The starting design is an 80-residue minibinder that lies against the phosphatase NudJ, from Pasteurellaceae, and reaches it from two helices.

Target sequence: MHKPNITLACVVHCKGKFLFVEEIEYGKRTLNQPAGHLEANETLLEGASRELFEETGIRAQMQHLIKIYQWHAPRSQTDYLRFVFAVELDDFVPIAPQDSDITQGFWLSLEEFKHFIRQDGQCERNPLVTQSLEDYLSGESYTLDVLRVFE

Starting binder: GVYLAQIRETEAQMGKVNAIIAGYKAEVESLQAQIMASGDDARAAALDFRAEQVKRKKKEPRRVLRVLRTRRNRLRRAMQ

The predicted pose of the binder on its target:
Amino acid sequence: MHKPNITLACVVHCKGKFLFVEEIEYGKRTLNQPAGHLEANETLLEGASRELFEETGIRAQMQHLIKIYQWHAPRSQTDYLRFVFAVELDDFVPIAPQDSDITQGFWLSLEEFKHFIRQDGQCERNPLVTQSLEDYLSGESYTLDVLRVFE
Amino acid sequence: GVYLAQIRETEAQMGKVNAIIAGYKAEVESLQAQIMASGDDARAAALDFRAEQVKRKKKEPRRVLRVLRTRRNRLRRAMQ
Repeated sequence: MHKPNITLACVVHCKGKFLFVEEIEYGKRTLNQPAGHLEANETLLEGASRELFEETGIRAQMQHLIKIYQWHAPRSQTDYLRFVFAVELDDFVPIAPQDSDITQGFWLSLEEFKHFIRQDGQCERNPLVTQSLEDYLSGESYTLDVLRVFE
Repeated sequence: GVYLAQIRETEAQMGKVNAIIAGYKAEVESLQAQIMASGDDARAAALDFRAEQVKRKKKEPRRVLRVLRTRRNRLRRAMQ
């Protein structure tokens, strides 16, 4: 039976900049948006907020849905269904990862991010990181009411 | 005192949890090194999947470590 992985991610925006978290993967400085797998006994929104806190120390609620992406990851040959939410912050906050694999966090504009990932030894975790930022900036926004928890 | 003994016990527990996390981190690094050395796409994909699963295993012991760190800090304040 085929069961794709459900992942939750957020575009965190403040004053024209976006929040990224860095890990070293395959010897490269790899930027991602705060993201992770849906766990048992939580809603999609709870999972997104939990991953945001675990990876950045930021406590915030998702404000709207940017898009749902269905993606076959060629490296792992794994199918993902990725829900990407938006979080708008009024002020920059300290980044305090609870995950020791996160080496640091960055606040970058889209241009700064694209410059970063073009450098040798530096990359994005997957192409959905760039795509979701571009979708956010194009005005993609869906009410969270499309996400209904049925008990 | 009583607080110092409890701090030492909490720190010993943190050490055990840190060793578990370090073991998973080392496993991920080893798998990623094997992927980088591999010329076989199917093997690399299987190793990548395994590495992602091992990365996820670190979530629970990290949560435990946060709880222990909070307890240690609380005990240190109470000793003052």

On binder helix 1, Q32, I35 and M36 gather around Y26, a loop tyrosine of the target. Helix 2 runs from the target's R75–Q77 segment, past its H37, to its acidic Q98–D101 loop. Along the way, binder K55 forms salt bridges with target E23 and E25, and binder K59 with target E51 and E54.

Nothing here is measured in a lab: every structure and every outcome comes from prediction. Each mutant is built on, and compared with, the best design so far, called the baseline.

## Mutant 1: F49Q

Binder F49, on helix 2, only grazes target S76 and T78. With glutamine there, the mutant comes out ahead in the prediction and becomes the baseline. Q49 hydrogen-bonds to the backbone of S76, so an amide probably suits this polar edge better than a loosely placed ring.

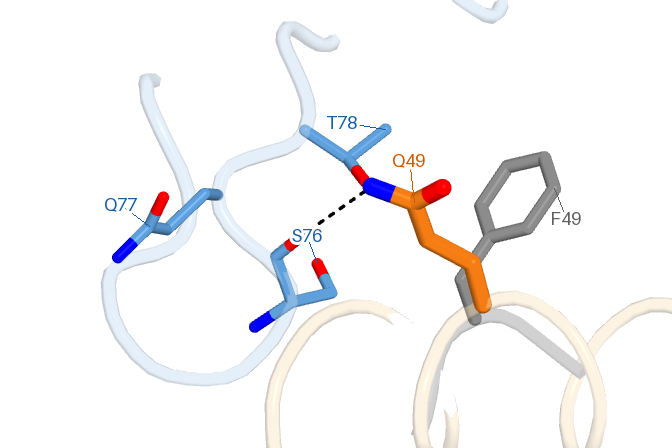
F49Q near target S76, Q77 and T78, with the old side chain gray, the new one orange and target residues blue. The close-ups each come from a single predicted structure, whose polar contacts are dashed; only those that persist from model to model count as bonds in the text.

## Mutant 2: E52D

E52, on helix 2, forms a salt bridge with target R125 but also lies near the like charge of target E25. Shortening it leaves predicted binding about the same, and E52 stays. Aspartate has neither interaction and only brushes target H37. The lost attraction and the relieved repulsion may cancel.

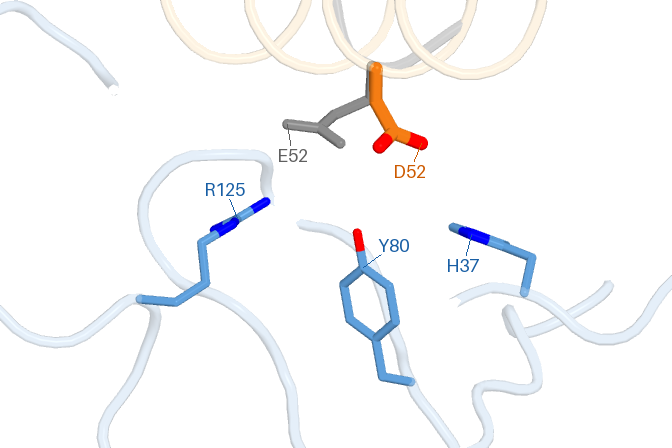
E52D with target H37, Y80 and R125.

## Mutant 3: I35V

On helix 1, I35 rests against target Y26. Predicted binding is stronger with valine, and the change is kept. V35 still meets Y26, while binder D48 gains a hydrogen bond to the backbone of target S76. Removing a methyl group may let the binder settle more comfortably.

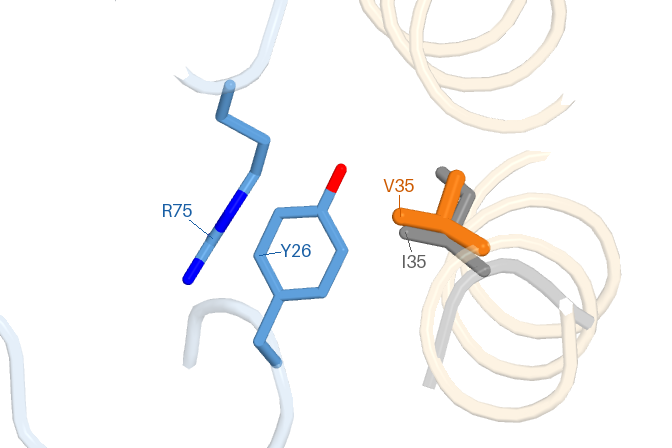
I35V beside target Y26 and R75.

## Mutant 4: M36L

The next binder residue, M36, also leans on target Y26. Leucine comes out level in the prediction, so the baseline keeps methionine. L36 contacts the same tyrosine, which suggests that either hydrophobic side chain can cover the ring.

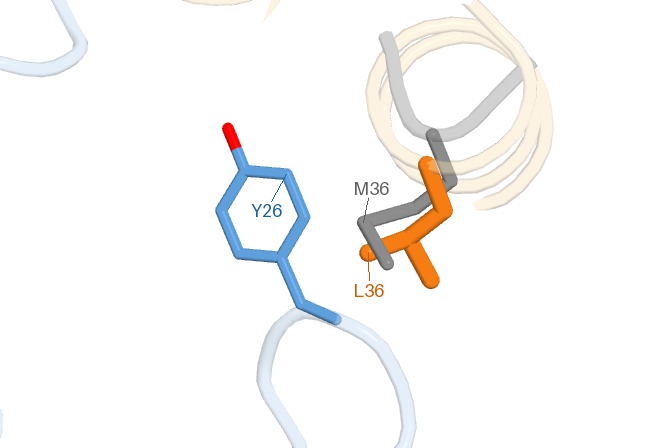
M36L next to target Y26.

## Mutant 5: Q49T

Binder Q49 holds a hydrogen bond to the backbone of target S76. The threonine mutant falls behind in the prediction and is dropped. T49 loses that bond and makes only marginal contact with S76 and T78. Polarity alone seems insufficient, since the side chain must also reach its partner.

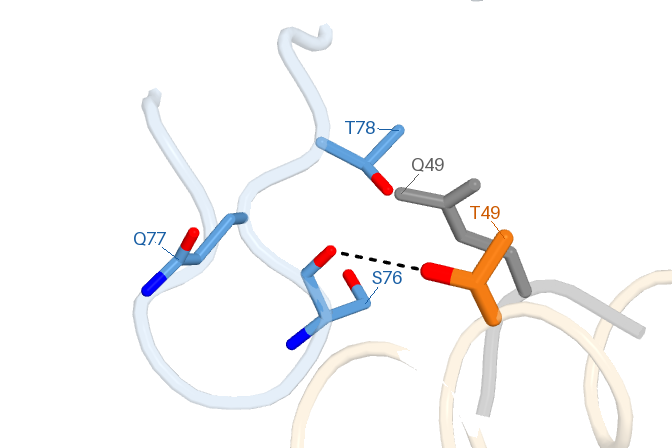
Q49T with target S76, Q77 and T78.

## Mutant 6: R56N

R56, on helix 2, lies against target H37 and hydrogen-bonds to it. Asparagine weakens predicted binding, so R56 remains. N56 scarcely reaches target N5 and H37, and binder A45 loses contact with target S76 and Q77. Binder R66 gains a salt bridge to target E39, but this apparently cannot replace what the long arginine at 56 provides.

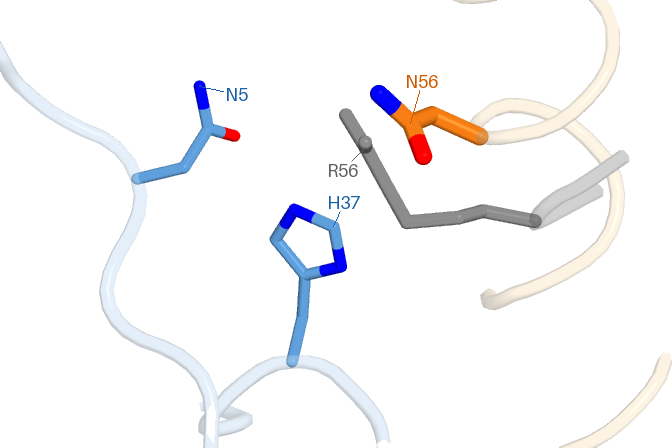
R56N near target N5 and H37.

## Mutant 7: A45N

The methyl group of A45, on helix 2, fits against target S76 and Q77. This mutant comes out behind in the prediction and is set aside. N45 only skims target P74, R75 and Q77, and the distant salt bridge from binder R62 to target D99 disappears. A larger, polar residue probably disturbs a close fit and shifts the helix.

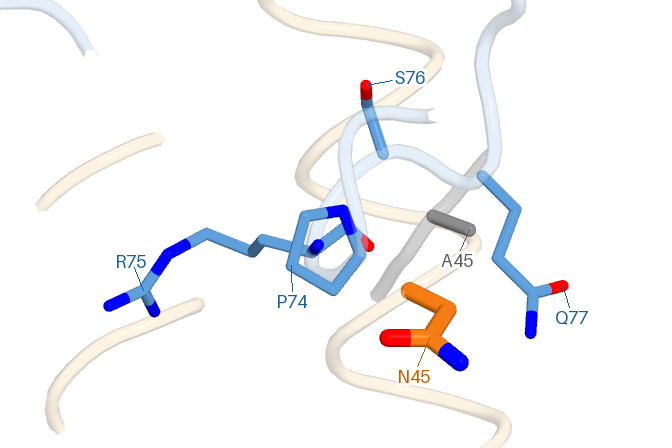
A45N with target P74, R75, S76 and Q77.

## Mutant 8: K58Q

K58, on helix 2, forms a salt bridge with target D101. Predicted binding is weaker with glutamine, and lysine stays. Q58 hardly contacts D101, and binder Q32 loses a hydrogen bond to target E25. In this baseline, glutamine seems to offer nothing in exchange for the lost charge pair.

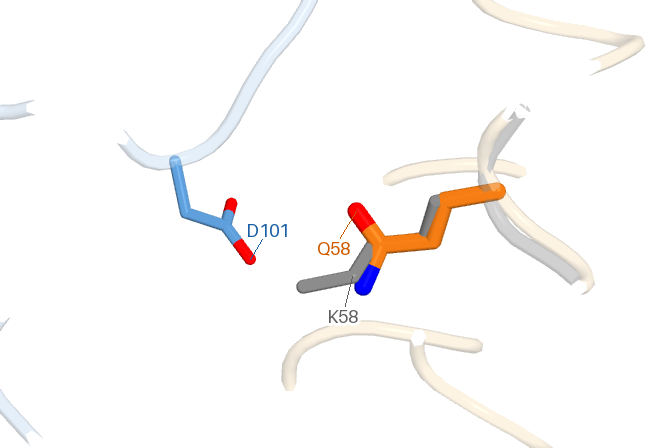
K58Q beside target D101.

## Mutant 9: Q32S and R56V

Binder Q32 sits against target Y26 and hydrogen-bonds to its backbone and to target E25, while binder R56 engages target H37. The double mutant lands far behind in the prediction and is discarded. It cannot be placed reliably on the target, so its contacts are unknown. Shortening both residues may remove an anchor from each helix, but their shares of the loss cannot be separated.

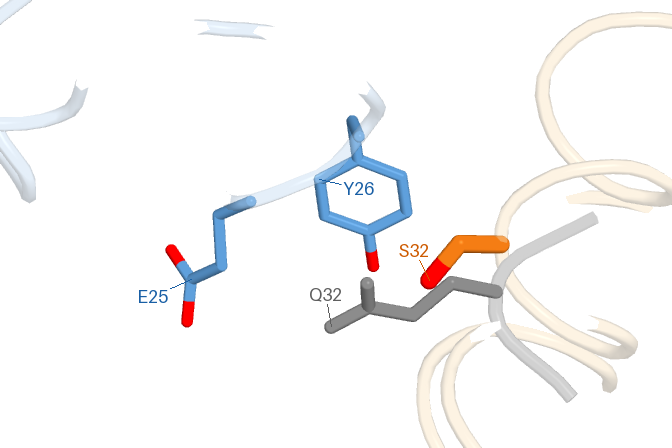
Q32S with target E25 and Y26.

## Mutant 10: E52R and R56W

Binder E52 pairs with target R125 near target E25, and binder R56 hydrogen-bonds to target H37. Together the changes give weaker predicted binding, and neither is kept. R52 contacts target S76 and hydrogen-bonds to T78, while W56 lies against H37 without a hydrogen bond. Binder A45 loses its hold on target S76 and Q77, and binder D48 its bond to S76. These losses, with that of the R125 bridge, probably outweigh the gains, though either change could be responsible.

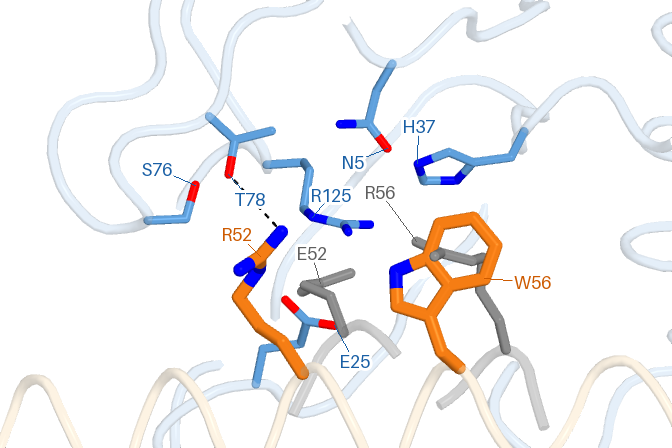
E52R and R56W among target N5, E25, H37, S76, T78 and R125.

## Mutant 11: R62D

R62, on helix 2, forms salt bridges with target D99 and D101. Reversing its charge strengthens predicted binding, and this mutant becomes the baseline. D62 nestles against target D99 and S100, hydrogen-bonding to both the side chain and the backbone of S100. Binder K58 also gains a bond to S100, and binder K59 a salt bridge to D99.

Carboxylates are good acceptors for hydroxyl and backbone NH groups. Those bonds, with the nearby lysines offsetting the charge, plausibly outweigh repulsion from D99. A loop's net charge is an incomplete guide to what fits it.

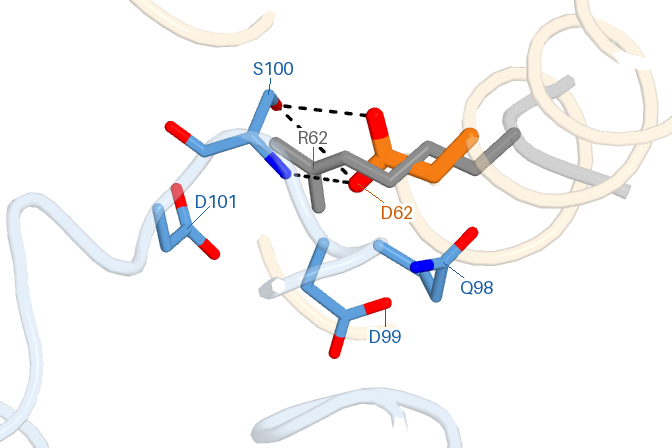
R62D at target Q98, D99, S100 and D101.

## Mutant 12: D48A and R66Y

On helix 2, D48 contacts target R75 and S76 and hydrogen-bonds to Y26 and the S76 backbone. Binder R66 rests on target F53 and Q98. The pair comes out ahead in the prediction, and both changes enter the baseline.

A48 gives up the hydrogen bonds but stays against R75 and S76, and Y66 keeps the arginine's partners. Binder V35 now reaches R75, and binder Q49 adds close contact with S76. Alanine may allow a tighter approach, or tyrosine may suit the aromatic F53, but neither is tested alone.

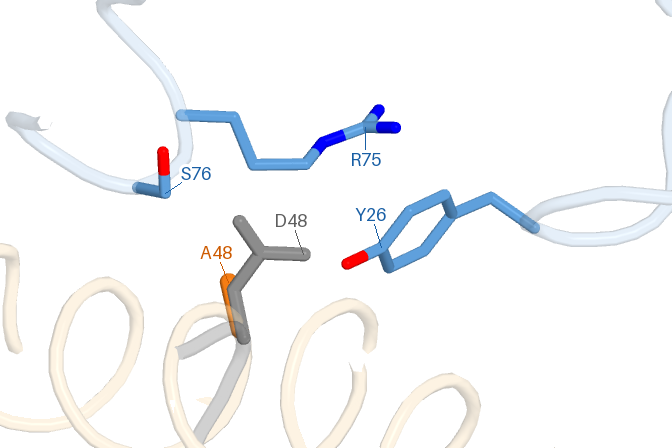
D48A with target Y26, R75 and S76.

## Mutant 13: Q32L

Binder Q32 both touches target Y26 and hydrogen-bonds to its backbone. Leucine puts the design behind in the prediction, so glutamine is retained. L32 still touches Y26 but cannot make the bond, and contacts from binder A48 to target R75 and binder Q49 to target S76 loosen. The amide likely helps position the binder.

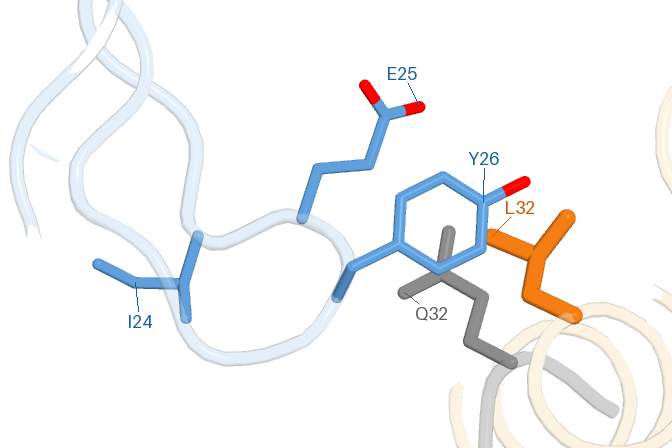
Q32L near target I24, E25 and Y26.

## Mutant 14: K58M

Binder K58 now bridges to target D99 and D101 and hydrogen-bonds to S100. Methionine makes little difference to predicted binding, and the baseline stands. M58 lies against D101, while binder K59 picks up a salt bridge to D99 and binder K25 presses against S100. These neighbours may compensate for the missing charge.

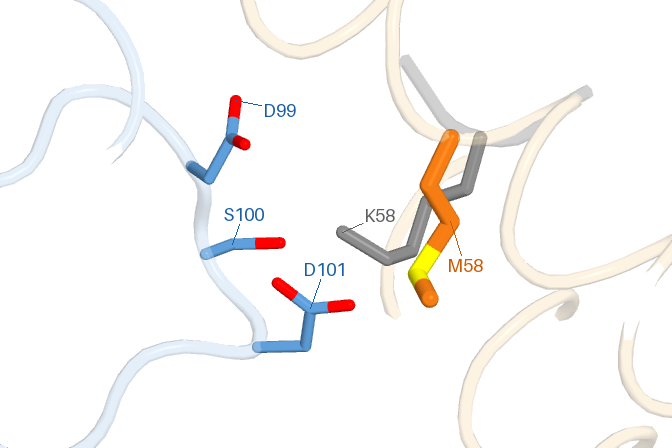
K58M with target D99, S100 and D101.

## Mutant 15: K59H and D62T

Binder K59 pairs with target E51 and E54, and binder D62 hydrogen-bonds to target S100. Changing both weakens predicted binding, and the mutant is dropped. H59 makes only faint contact with target E39 and E51, and T62 meets target Q98. The bonds from binder positions 58 and 62 to S100 vanish. The cost could come from these, from the lost salt bridges, or from both.

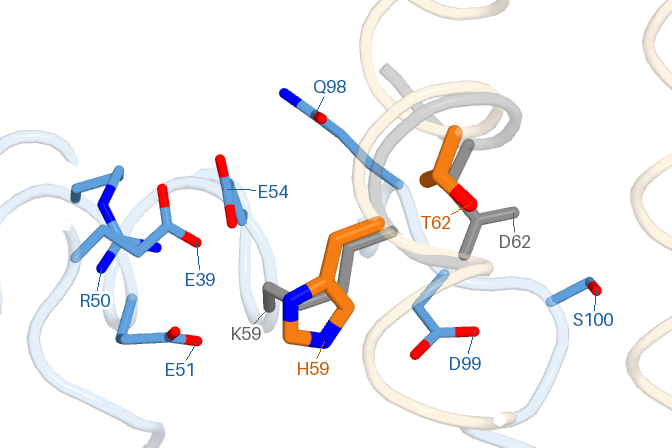
K59H and D62T among target E39, R50, E51, E54, Q98, D99 and S100.

## Mutant 16: K58I

A branched hydrophobic residue replaces binder K58, the partner of target D99, S100 and D101. The prediction is essentially a tie, so K58 stays. I58 only grazes S100 and D101, but binder K59 again takes up D99 and binder K25 meets S100, consistent with compensation by neighbours.

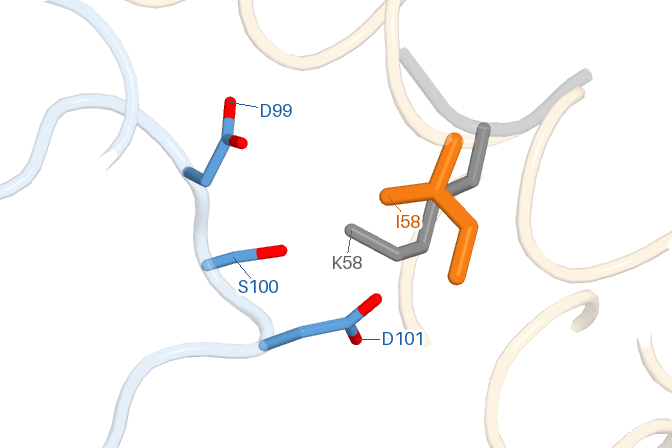
K58I beside target D99, S100 and D101.

## Mutant 17: K58Q

Glutamine again replaces binder K58, this time where the lysine contacts target D99 and S100 as well as D101. Predicted binding holds about steady, and the baseline is unchanged. Q58 hydrogen-bonds to S100 and D101, bonds it lacked in mutant 8. The intervening changes, perhaps R62D in particular, seem to make the charge at 58 dispensable. The same substitution can behave differently in a different background.

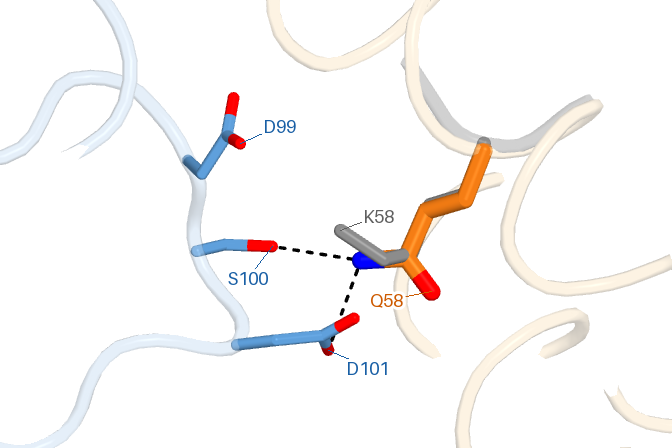
K58Q with target D99, S100 and D101.

## Mutant 18: M36R and Y66R

Binder M36 covers target Y26, and binder Y66 lies against target F53 and Q98. With arginine at both positions, the mutant comes out behind in the prediction and is not kept. Both arginines retain those partners, although binder K25 loses a hydrogen bond to the backbone of target S100. The contacts do not clearly explain the result or single out either change.

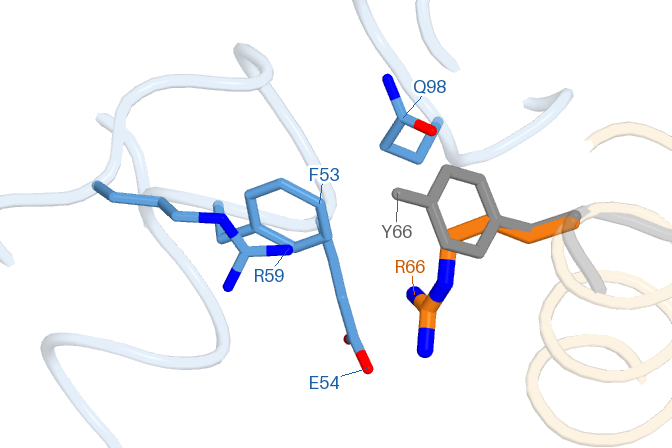
Y66R near target F53, E54, R59 and Q98.

## The best design and what the target favors

The best design overall is mutant 12, which carries I35V, D48A, F49Q, R62D and R66Y. Its predicted binding is far stronger than that of the start, and its interface is modelled with confidence.

Final binder: GVYLAQIRETEAQMGKVNAIIAGYKAEVESLQAQVMASGDDARAAALAQRAEQVKRKKKEPDRVLYVLRTRRNRLRRAMQ

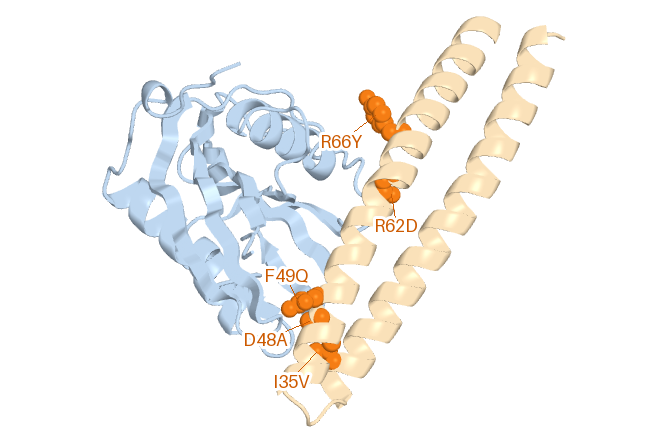
The whole final complex, with the target pale blue, the binder pale orange and side chains that differ from the start as orange spheres.

Around target Y26, the predictions favor a hydrogen-bonding glutamine at binder position 32, valine over isoleucine at 35, and methionine or leucine at 36. Against target R75–Q77, they favor a small alanine at 45 and a glutamine at 49, long enough to bond to the backbone. Alanine at 48 and tyrosine at 66, the latter facing target F53, are supported only as a pair.

Along the middle of helix 2, the favored design keeps R56 against target H37 and sets K55, K59 and R63 opposite target glutamates, although those three are never changed individually. Position 52 accepts either acidic residue. At the target's Q98–D101 loop, the predictions prefer an aspartate at 62 that hydrogen-bonds to S100, and in the final background position 58 tolerates uncharged residues.

The changes to avoid, by these predictions, are those that shorten 49 or 56 out of reach of their partners, remove the amide at 32, put a larger polar residue at 45, or give up the polar contacts of 59 and 62 together.